Substitutions in an antibody Fv against a DUF2283 protein

A tyrosine, lying in a strand beside an isoleucine, stands out on the otherwise glutamate-rich surface of our target, a bacterial DUF2283 domain-containing protein. All structures and binding effects here are computed, not measured.

Target: MTIEYSKEADAIYVYFKEEFVAKSKEIEDGVVIDFDEKGQLIGIEVLDVSQRFSLSDIVNVNIENLPVEAVSK

Starting Fv: VH: EVQLLESGGGLVQPGGSLRLSCAVSGITFSKYWMNWVRQAPGKGLEWIGIIYSDGTTYYATWAKGRFTISRDNSKNTVYLQMNSLRAEDTAVYYCARIDNFGGFRRLIDLWGQGTLVTVSS VL: DIQMTQSPSSVSASVGDRVTITCQSSPSISSIFLSWYQQKPGKAPKLLIYEASKLQSGVPSRFSGSGSGTDFTLTISSLQPEDFATYYCGGYDFRNRGYTFGGGTKVEIK

The predicted pose of the binder on its target:
Amino acid sequence: MTIEYSKEADAIYVYFKEEFVAKSKEIEDGVVIDFDEKGQLIGIEVLDVSQRFSLSDIVNVNIENLPVEAVSK
Amino acid sequence: EVQLLESGGGLVQPGGSLRLSCAVSGITFSKYWMNWVRQAPGKGLEWIGIIYSDGTTYYATWAKGRFTISRDNSKNTVYLQMNSLRAEDTAVYYCARIDNFGGFRRLIDLWGQGTLVTVSS
Amino acid sequence: DIQMTQSPSSVSASVGDRVTITCQSSPSISSIFLSWYQQKPGKAPKLLIYEASKLQSGVPSRFSGSGSGTDFTLTISSLQPEDFATYYCGGYDFRNRGYTFGGGTKVEIK
Repeated sequence: MTIEYSKEADAIYVYFKEEFVAKSKEIEDGVVIDFDEKGQLIGIEVLDVSQRFSLSDIVNVNIENLPVEAVSK
Repeated sequence: EVQLLESGGGLVQPGGSLRLSCAVSGITFSKYWMNWVRQAPGKGLEWIGIIYSDGTTYYATWAKGRFTISRDNSKNTVYLQMNSLRAEDTAVYYCARIDNFGGFRRLIDLWGQGTLVTVSS
Repeated sequence: DIQMTQSPSSVSASVGDRVTITCQSSPSISSIFLSWYQQKPGKAPKLLIYEASKLQSGVPSRFSGSGSGTDFTLTISSLQPEDFATYYCGGYDFRNRGYTFGGGTKVEIK
């Protein structure tokens, strides 16, 4: 999973997998969901991030309840 | 090797119609988004519109109602239907590929050779 | 809609010169959607720079891009004879799902 913040666009993109975007749907103003050709989610983009969140609320990423086998090294 | 090949340009009278084709080879065409862009003689690039892999289209405001983009994935071809042509529509017309792999790429990365459309009495 | 203004409209320079071309967007655009294209006479445009500053594969390192927000720059650090061309900035307007291009800058070699 990749999270990209663009200060210039005031936007966040959350990217779950590398795939061709077949369809994009704006579910509300400034919130877009990207799907592959099978209709599976591949990414989410949020515009006007500074108007929606404080930056301190979004700079920390916590992944809770991560499966043990996924982090075993 | 990826190739984009426009065809269908030529001389047409004002008020006439013309359909341009862009044949695409060397890629899985059905996965890519495609654009049409034009360039009047001695002028800059002007975006016309885009067609997504699912057939959804968006157009420049000036092109809405007169120009229609479509695609036939079985023929690896994208089309530009132009109606009610005017002298100011005289231009080289390019098809152009968008790299839509990954969520943030929206890049025109490949252009065809172009086809000339001349609208003249 | 995003408007892009390029300057200068043309520049005449010698081989070896540093050439700077600017592109100004109104409103601002994310650098991830800003690109630069080279077009030689009678040819189609060719991608040079994407995401404002990243070189496309096969593009010489004398080309560089920079900028963010409203002001973007293409620089040719040492102009070569094959760089005689017209240069365009281009931008994807994610909100309107469309593209726009700058008016172009013609680079002529003295």

Numbering runs sequentially along each chain. Each round is compared with the baseline, the best design so far. The starting Fv has no reliably modelled pose.

Problem 1. If the baseline acquires light-chain I32T in CDR-L1, which way does binding move?

Solution. Probably nowhere. With the smaller, polar threonine the pose remains uncertain, so the baseline stands.

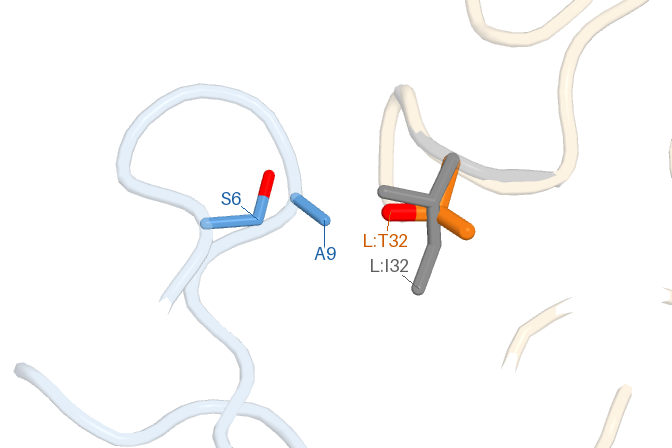
Light-chain I32T near target S6 and A9, with the old side chain gray, the new one orange and target residues blue. Here and below, any dashes link polar atoms that lie close in one sampled model; some don't hold up in repeat predictions, and the text doesn't count them.

Problem 2. Is a variant combining heavy-chain S53D (CDR-H2) with light-chain S31H and I32Y (CDR-L1) worth pursuing?

Solution. No, it is predicted to bind worse. Without a dependable pose, neither the added charge nor the added rings can be blamed.

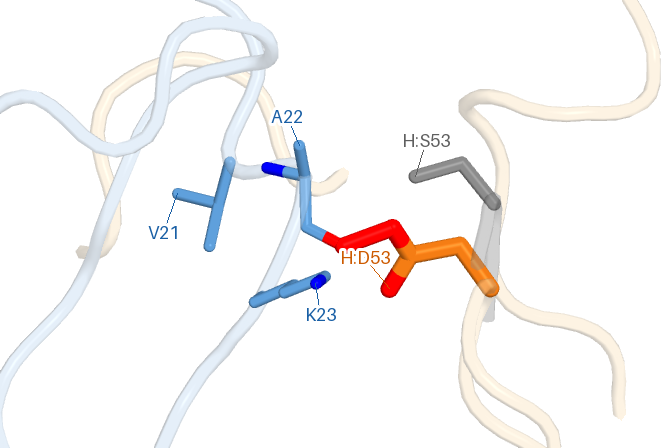
Heavy-chain S53D near target V21, A22 and K23.

Problem 3. Do heavy-chain Y32D (CDR-H1) and R106I (CDR-H3) together weaken or strengthen association?

Solution. They weaken it in the model. Both make the binder more negative, which may suit an acidic target poorly, but the pose is still unresolved.

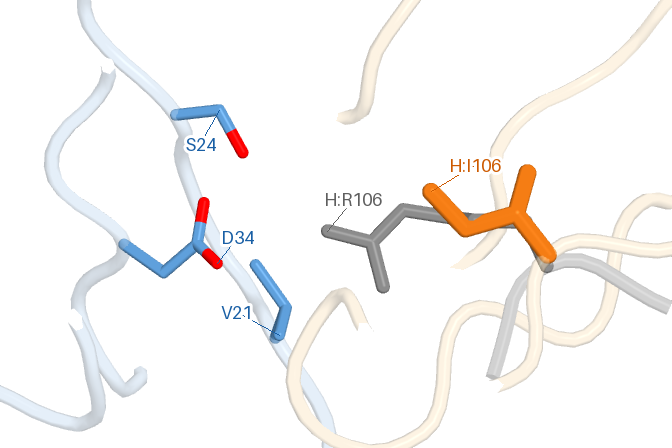
Heavy-chain R106I near target V21, S24 and D34.

Problem 4. Is light-chain F94L in CDR-L3 expected to increase affinity?

Solution. No, little change is expected. Trading the ring for a branched hydrophobe yields no trustworthy pose, and the starting Fv remains the baseline.

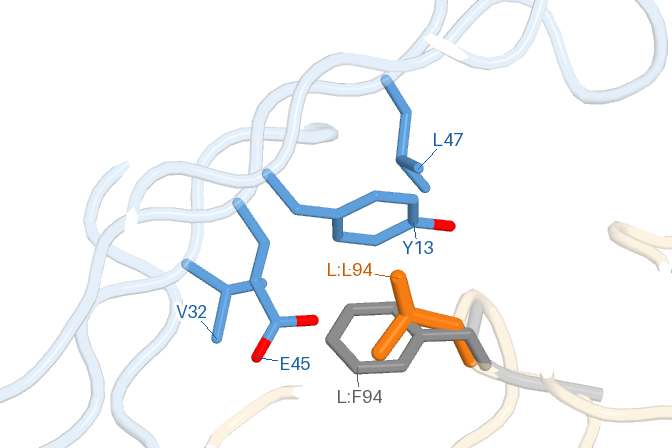
Light-chain F94L near target Y13, V32, E45 and L47.

Problem 5. Which way does affinity move with heavy-chain G102T (CDR-H3) plus light-chain F33L (CDR-L1) and F94L (CDR-L3)?

Solution. Upward, by prediction, and all three enter the baseline. A defined pose appears. Heavy-chain T102 nestles against target Y13, Y15 and I42, hydrogen-bonds to the backbone of target K17 and E19, and pairs its own backbone with that of E19. Threonine's methyl and hydroxyl plausibly suit this mixed pocket. Light-chain L94 rests on target V32 and L47, while light-chain L33 makes no lasting contact. F94L did little alone, and the other substitutions cannot be separated.

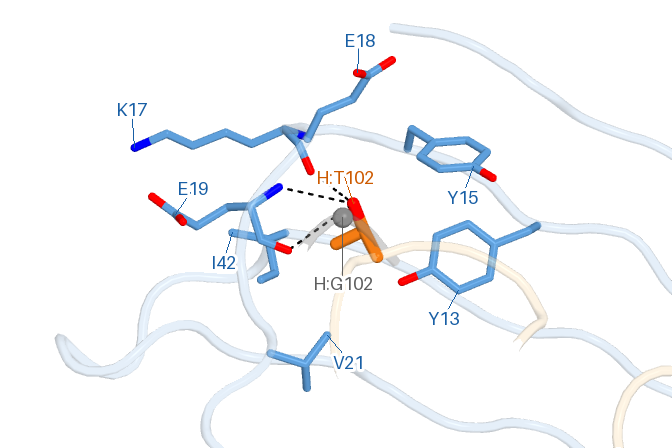
Heavy-chain G102T near target Y13, Y15, K17, E19 and I42.

Problem 6. Suppose the baseline takes light-chain R95L in CDR-L3. Where does binding go?

Solution. Downward, most likely. The arginine forms a salt bridge with target D29, whereas leucine only grazes target E26. Heavy-chain W33 and Y52 also lose contacts with target A22 and K23, though light-chain S31 gains a hydrogen bond to target A9. This acidic loop seems to prefer a positive partner.

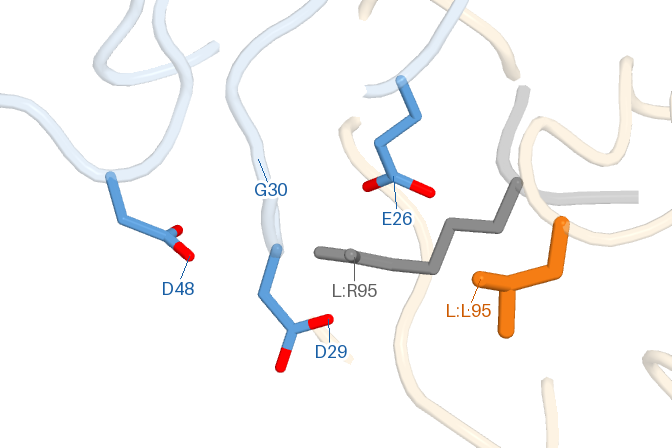
Light-chain R95L near target E26, D29 and D48.

Problem 7. Is heavy-chain T102R in CDR-H3 worth pursuing for binding?

Solution. No, predicted binding is far worse. Threonine's packing and hydrogen bonds give way to an uncertain pose. Arginine is probably too long for the pocket, despite the nearby glutamates.

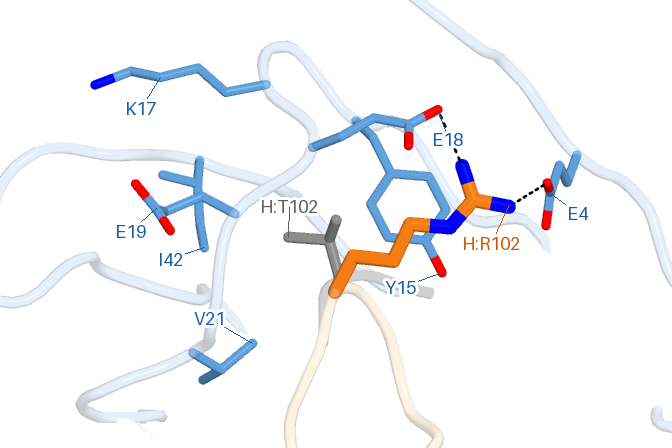
Heavy-chain T102R near target Y15, E18, E19 and I42.

Problem 8. Does light-chain S30A in CDR-L1 weaken or strengthen association?

Solution. It strengthens modelled association and joins the baseline. Serine only brushes target A9, but alanine sits against helical E8 and A9, and light-chain S31 gains a backbone hydrogen bond to target E8. Dropping the hydroxyl may allow a closer approach. The gain comes despite losing heavy-chain Y52's contact with target K23 and light-chain R95's bridge to target D29, so that bridge appears dispensable.

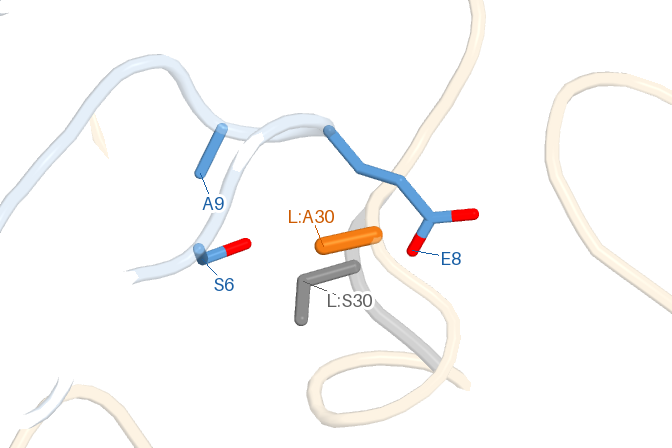
Light-chain S30A near target S6, E8 and A9.

Problem 9. Should light-chain R97V in CDR-L3 increase affinity?

Solution. No, a decrease is expected. Arginine skims target S24, E26 and V32, while valine holds no contact. Light-chain S31 loses its bond to target E8, and light-chain L94 leaves target L47. New packing on target K23 and A9 apparently fails to compensate, and the lost charge may also matter.

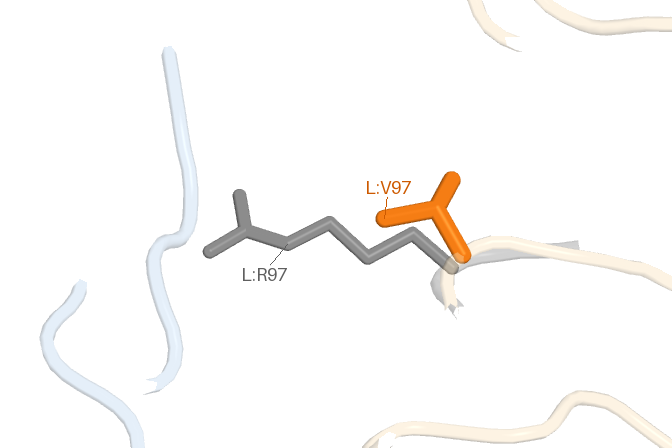
Light-chain R97V, with no target residue close enough to draw.

Problem 10. In which direction does heavy-chain D99N in CDR-H3 move affinity?

Solution. Upward, in the computation, and it is carried forward. Neither side chain steadily meets the target, so contacts do not explain this. Removing a negative charge may ease repulsion or alter the loop's shape.

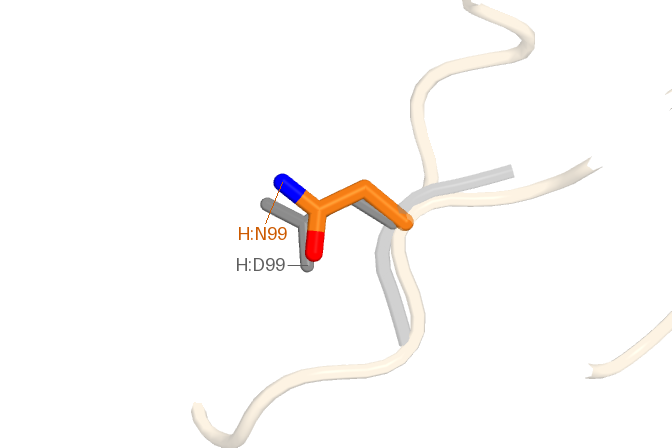
Heavy-chain D99N, with no target residue close enough to draw.

Problem 11. Were the baseline to gain heavy-chain S53G in CDR-H2, how would binding respond?

Solution. It would probably stay flat, so serine stays. Its hydrogen bond to the backbone of target A22 becomes a glancing contact with glycine, suggesting that the bond contributes little.

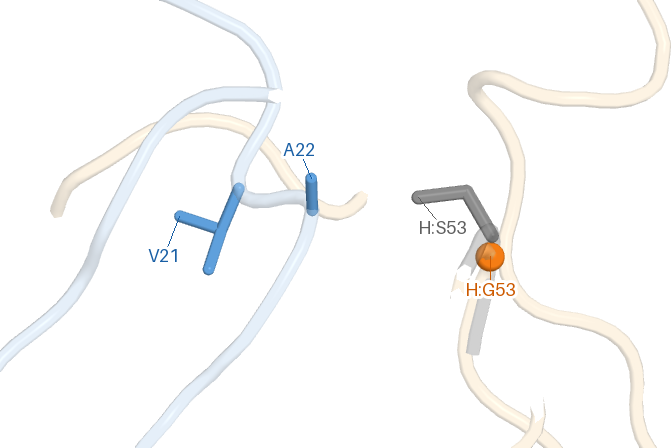
Heavy-chain S53G near target V21 and A22.

Problem 12. Does a variant with heavy-chain Y52D (CDR-H2) and T102D (CDR-H3) merit pursuit?

Solution. No, it is predicted to bind far worse. Heavy-chain D102 loses threonine's hydrogen bonds and merely grazes target Y15, while position 52 stays marginal. Heavy-chain W33 leaves target V21, and heavy-chain F104 leaves target E4 and I12, although CDR-H2 gains contacts, including a salt bridge to target K23. A carboxylate in the partly hydrophobic pocket is a plausible cause, but is not isolated.

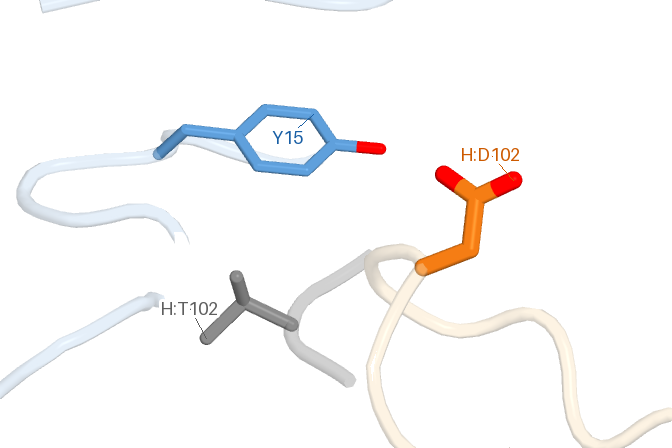
Heavy-chain T102D near target Y15.

Problem 13. Does heavy-chain F104P in CDR-H3 loosen or tighten association?

Solution. It greatly loosens predicted association. Phenylalanine lies across target E4, A11, I12 and Y13, and with proline no reliable pose remains. Proline probably cannot cover this strand surface and may distort the loop.

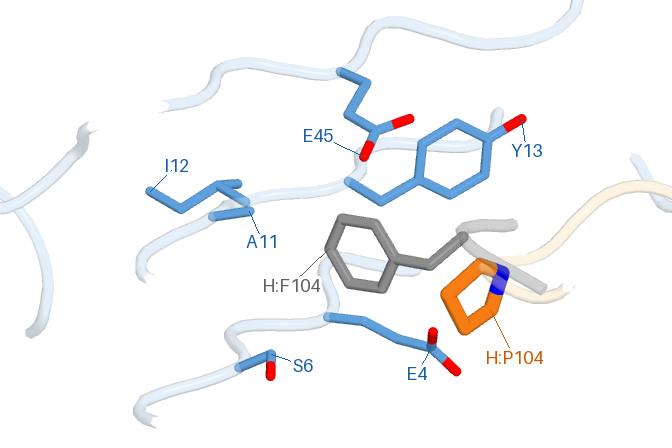
Heavy-chain F104P near target E4, A11, I12 and Y13.

Problem 14. Are light-chain A30V (CDR-L1) and L94F (CDR-L3) together expected to raise affinity?

Solution. No, a large decrease is expected. Valine loses alanine's hold on target E8 and A9, and phenylalanine only brushes target L47, where leucine fits closely. Light-chain S31's bond to target E8 and heavy-chain R105's salt bridge to target E4 also vanish. Extra bulk at either position could be responsible.

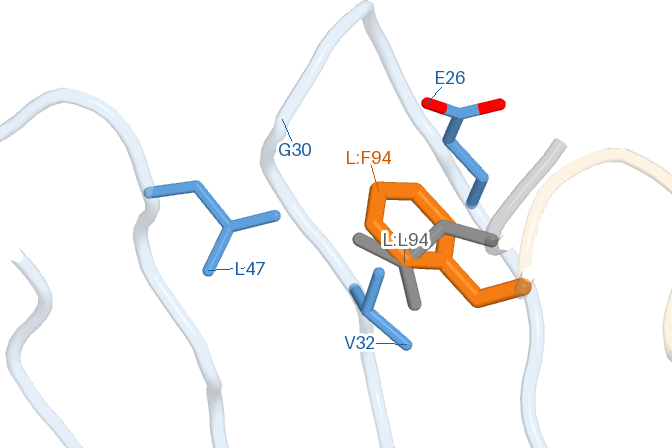
Light-chain L94F near target V32 and L47.

Problem 15. Which way does affinity go with heavy-chain F104I in CDR-H3?

Solution. Sharply downward, by prediction. Of phenylalanine's partners, isoleucine keeps only target Y13. Heavy-chain T102 also loses its bond to target K17, though heavy-chain S53 settles against target A22. Hydrophobicity alone seems insufficient without the broad, flat ring.

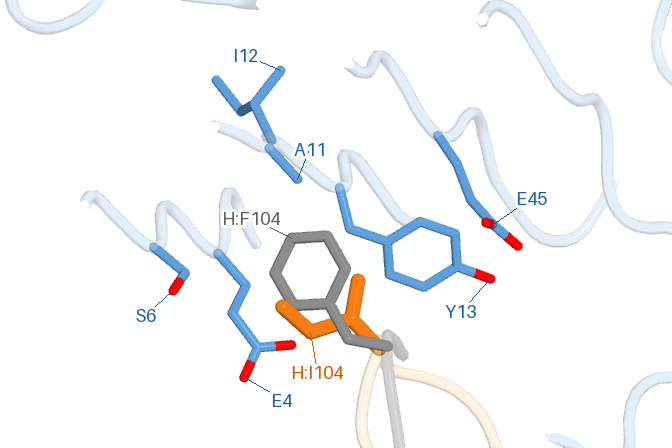
Heavy-chain F104I near target E4, A11, I12 and Y13.

Problem 16. If the baseline acquires heavy-chain F101I and L107R, both in CDR-H3, where does binding move?

Solution. Upward, most likely, and both are kept. Isoleucine retains phenylalanine's contacts with target E19 and F20 but releases E18. Position 107 makes no lasting contact either way. Heavy-chain S53 and D54 close onto target A22, with D54 adding a backbone hydrogen bond. Better seating or added positive charge could help, but neither substitution is isolated.

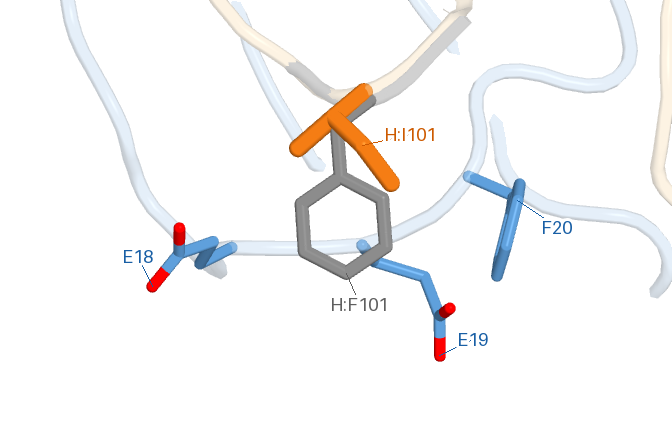
Heavy-chain F101I near target E18, E19 and F20.

This last variant is the overall best, with far better predicted binding than the start and a confidently modelled interface. It carries heavy-chain D99N, F101I, G102T and L107R, and light-chain S30A, F33L and F94L.

Final Fv: VH: EVQLLESGGGLVQPGGSLRLSCAVSGITFSKYWMNWVRQAPGKGLEWIGIIYSDGTTYYATWAKGRFTISRDNSKNTVYLQMNSLRAEDTAVYYCARINNITGFRRRIDLWGQGTLVTVSS VL: DIQMTQSPSSVSASVGDRVTITCQSSPSIASILLSWYQQKPGKAPKLLIYEASKLQSGVPSRFSGSGSGTDFTLTISSLQPEDFATYYCGGYDLRNRGYTFGGGTKVEIK

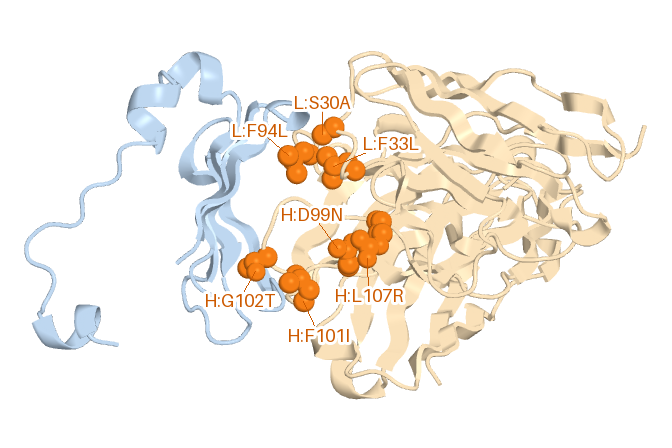
The final complex, with the target pale blue, the binder pale orange and side chains that differ from the start as orange spheres.

For this target, the predictions favor an interface centered on CDR-H3: a small side chain with both polar and nonpolar character, threonine, at heavy-chain 102 beside target Y13, Y15 and I42, and an aromatic ring at heavy-chain 104 across target A11 to Y13. Heavy-chain W33, D54, N100 and I101 line target E19 to K23 through packing and backbone hydrogen bonds.

At the edges, they favor a small alanine at light-chain 30 against the target helix and leucine at light-chain 94 against target L47. Positive side chains meet the target's acids: heavy-chain K31 pairs with E37, heavy-chain R105 with E4, and light-chain R95 with D29 and D48. The predictions argue against long or charged residues at heavy-chain 102, losing the ring at heavy-chain 104, enlarging light-chain 30 and 94 together, and replacing the CDR-L3 arginines with hydrophobes.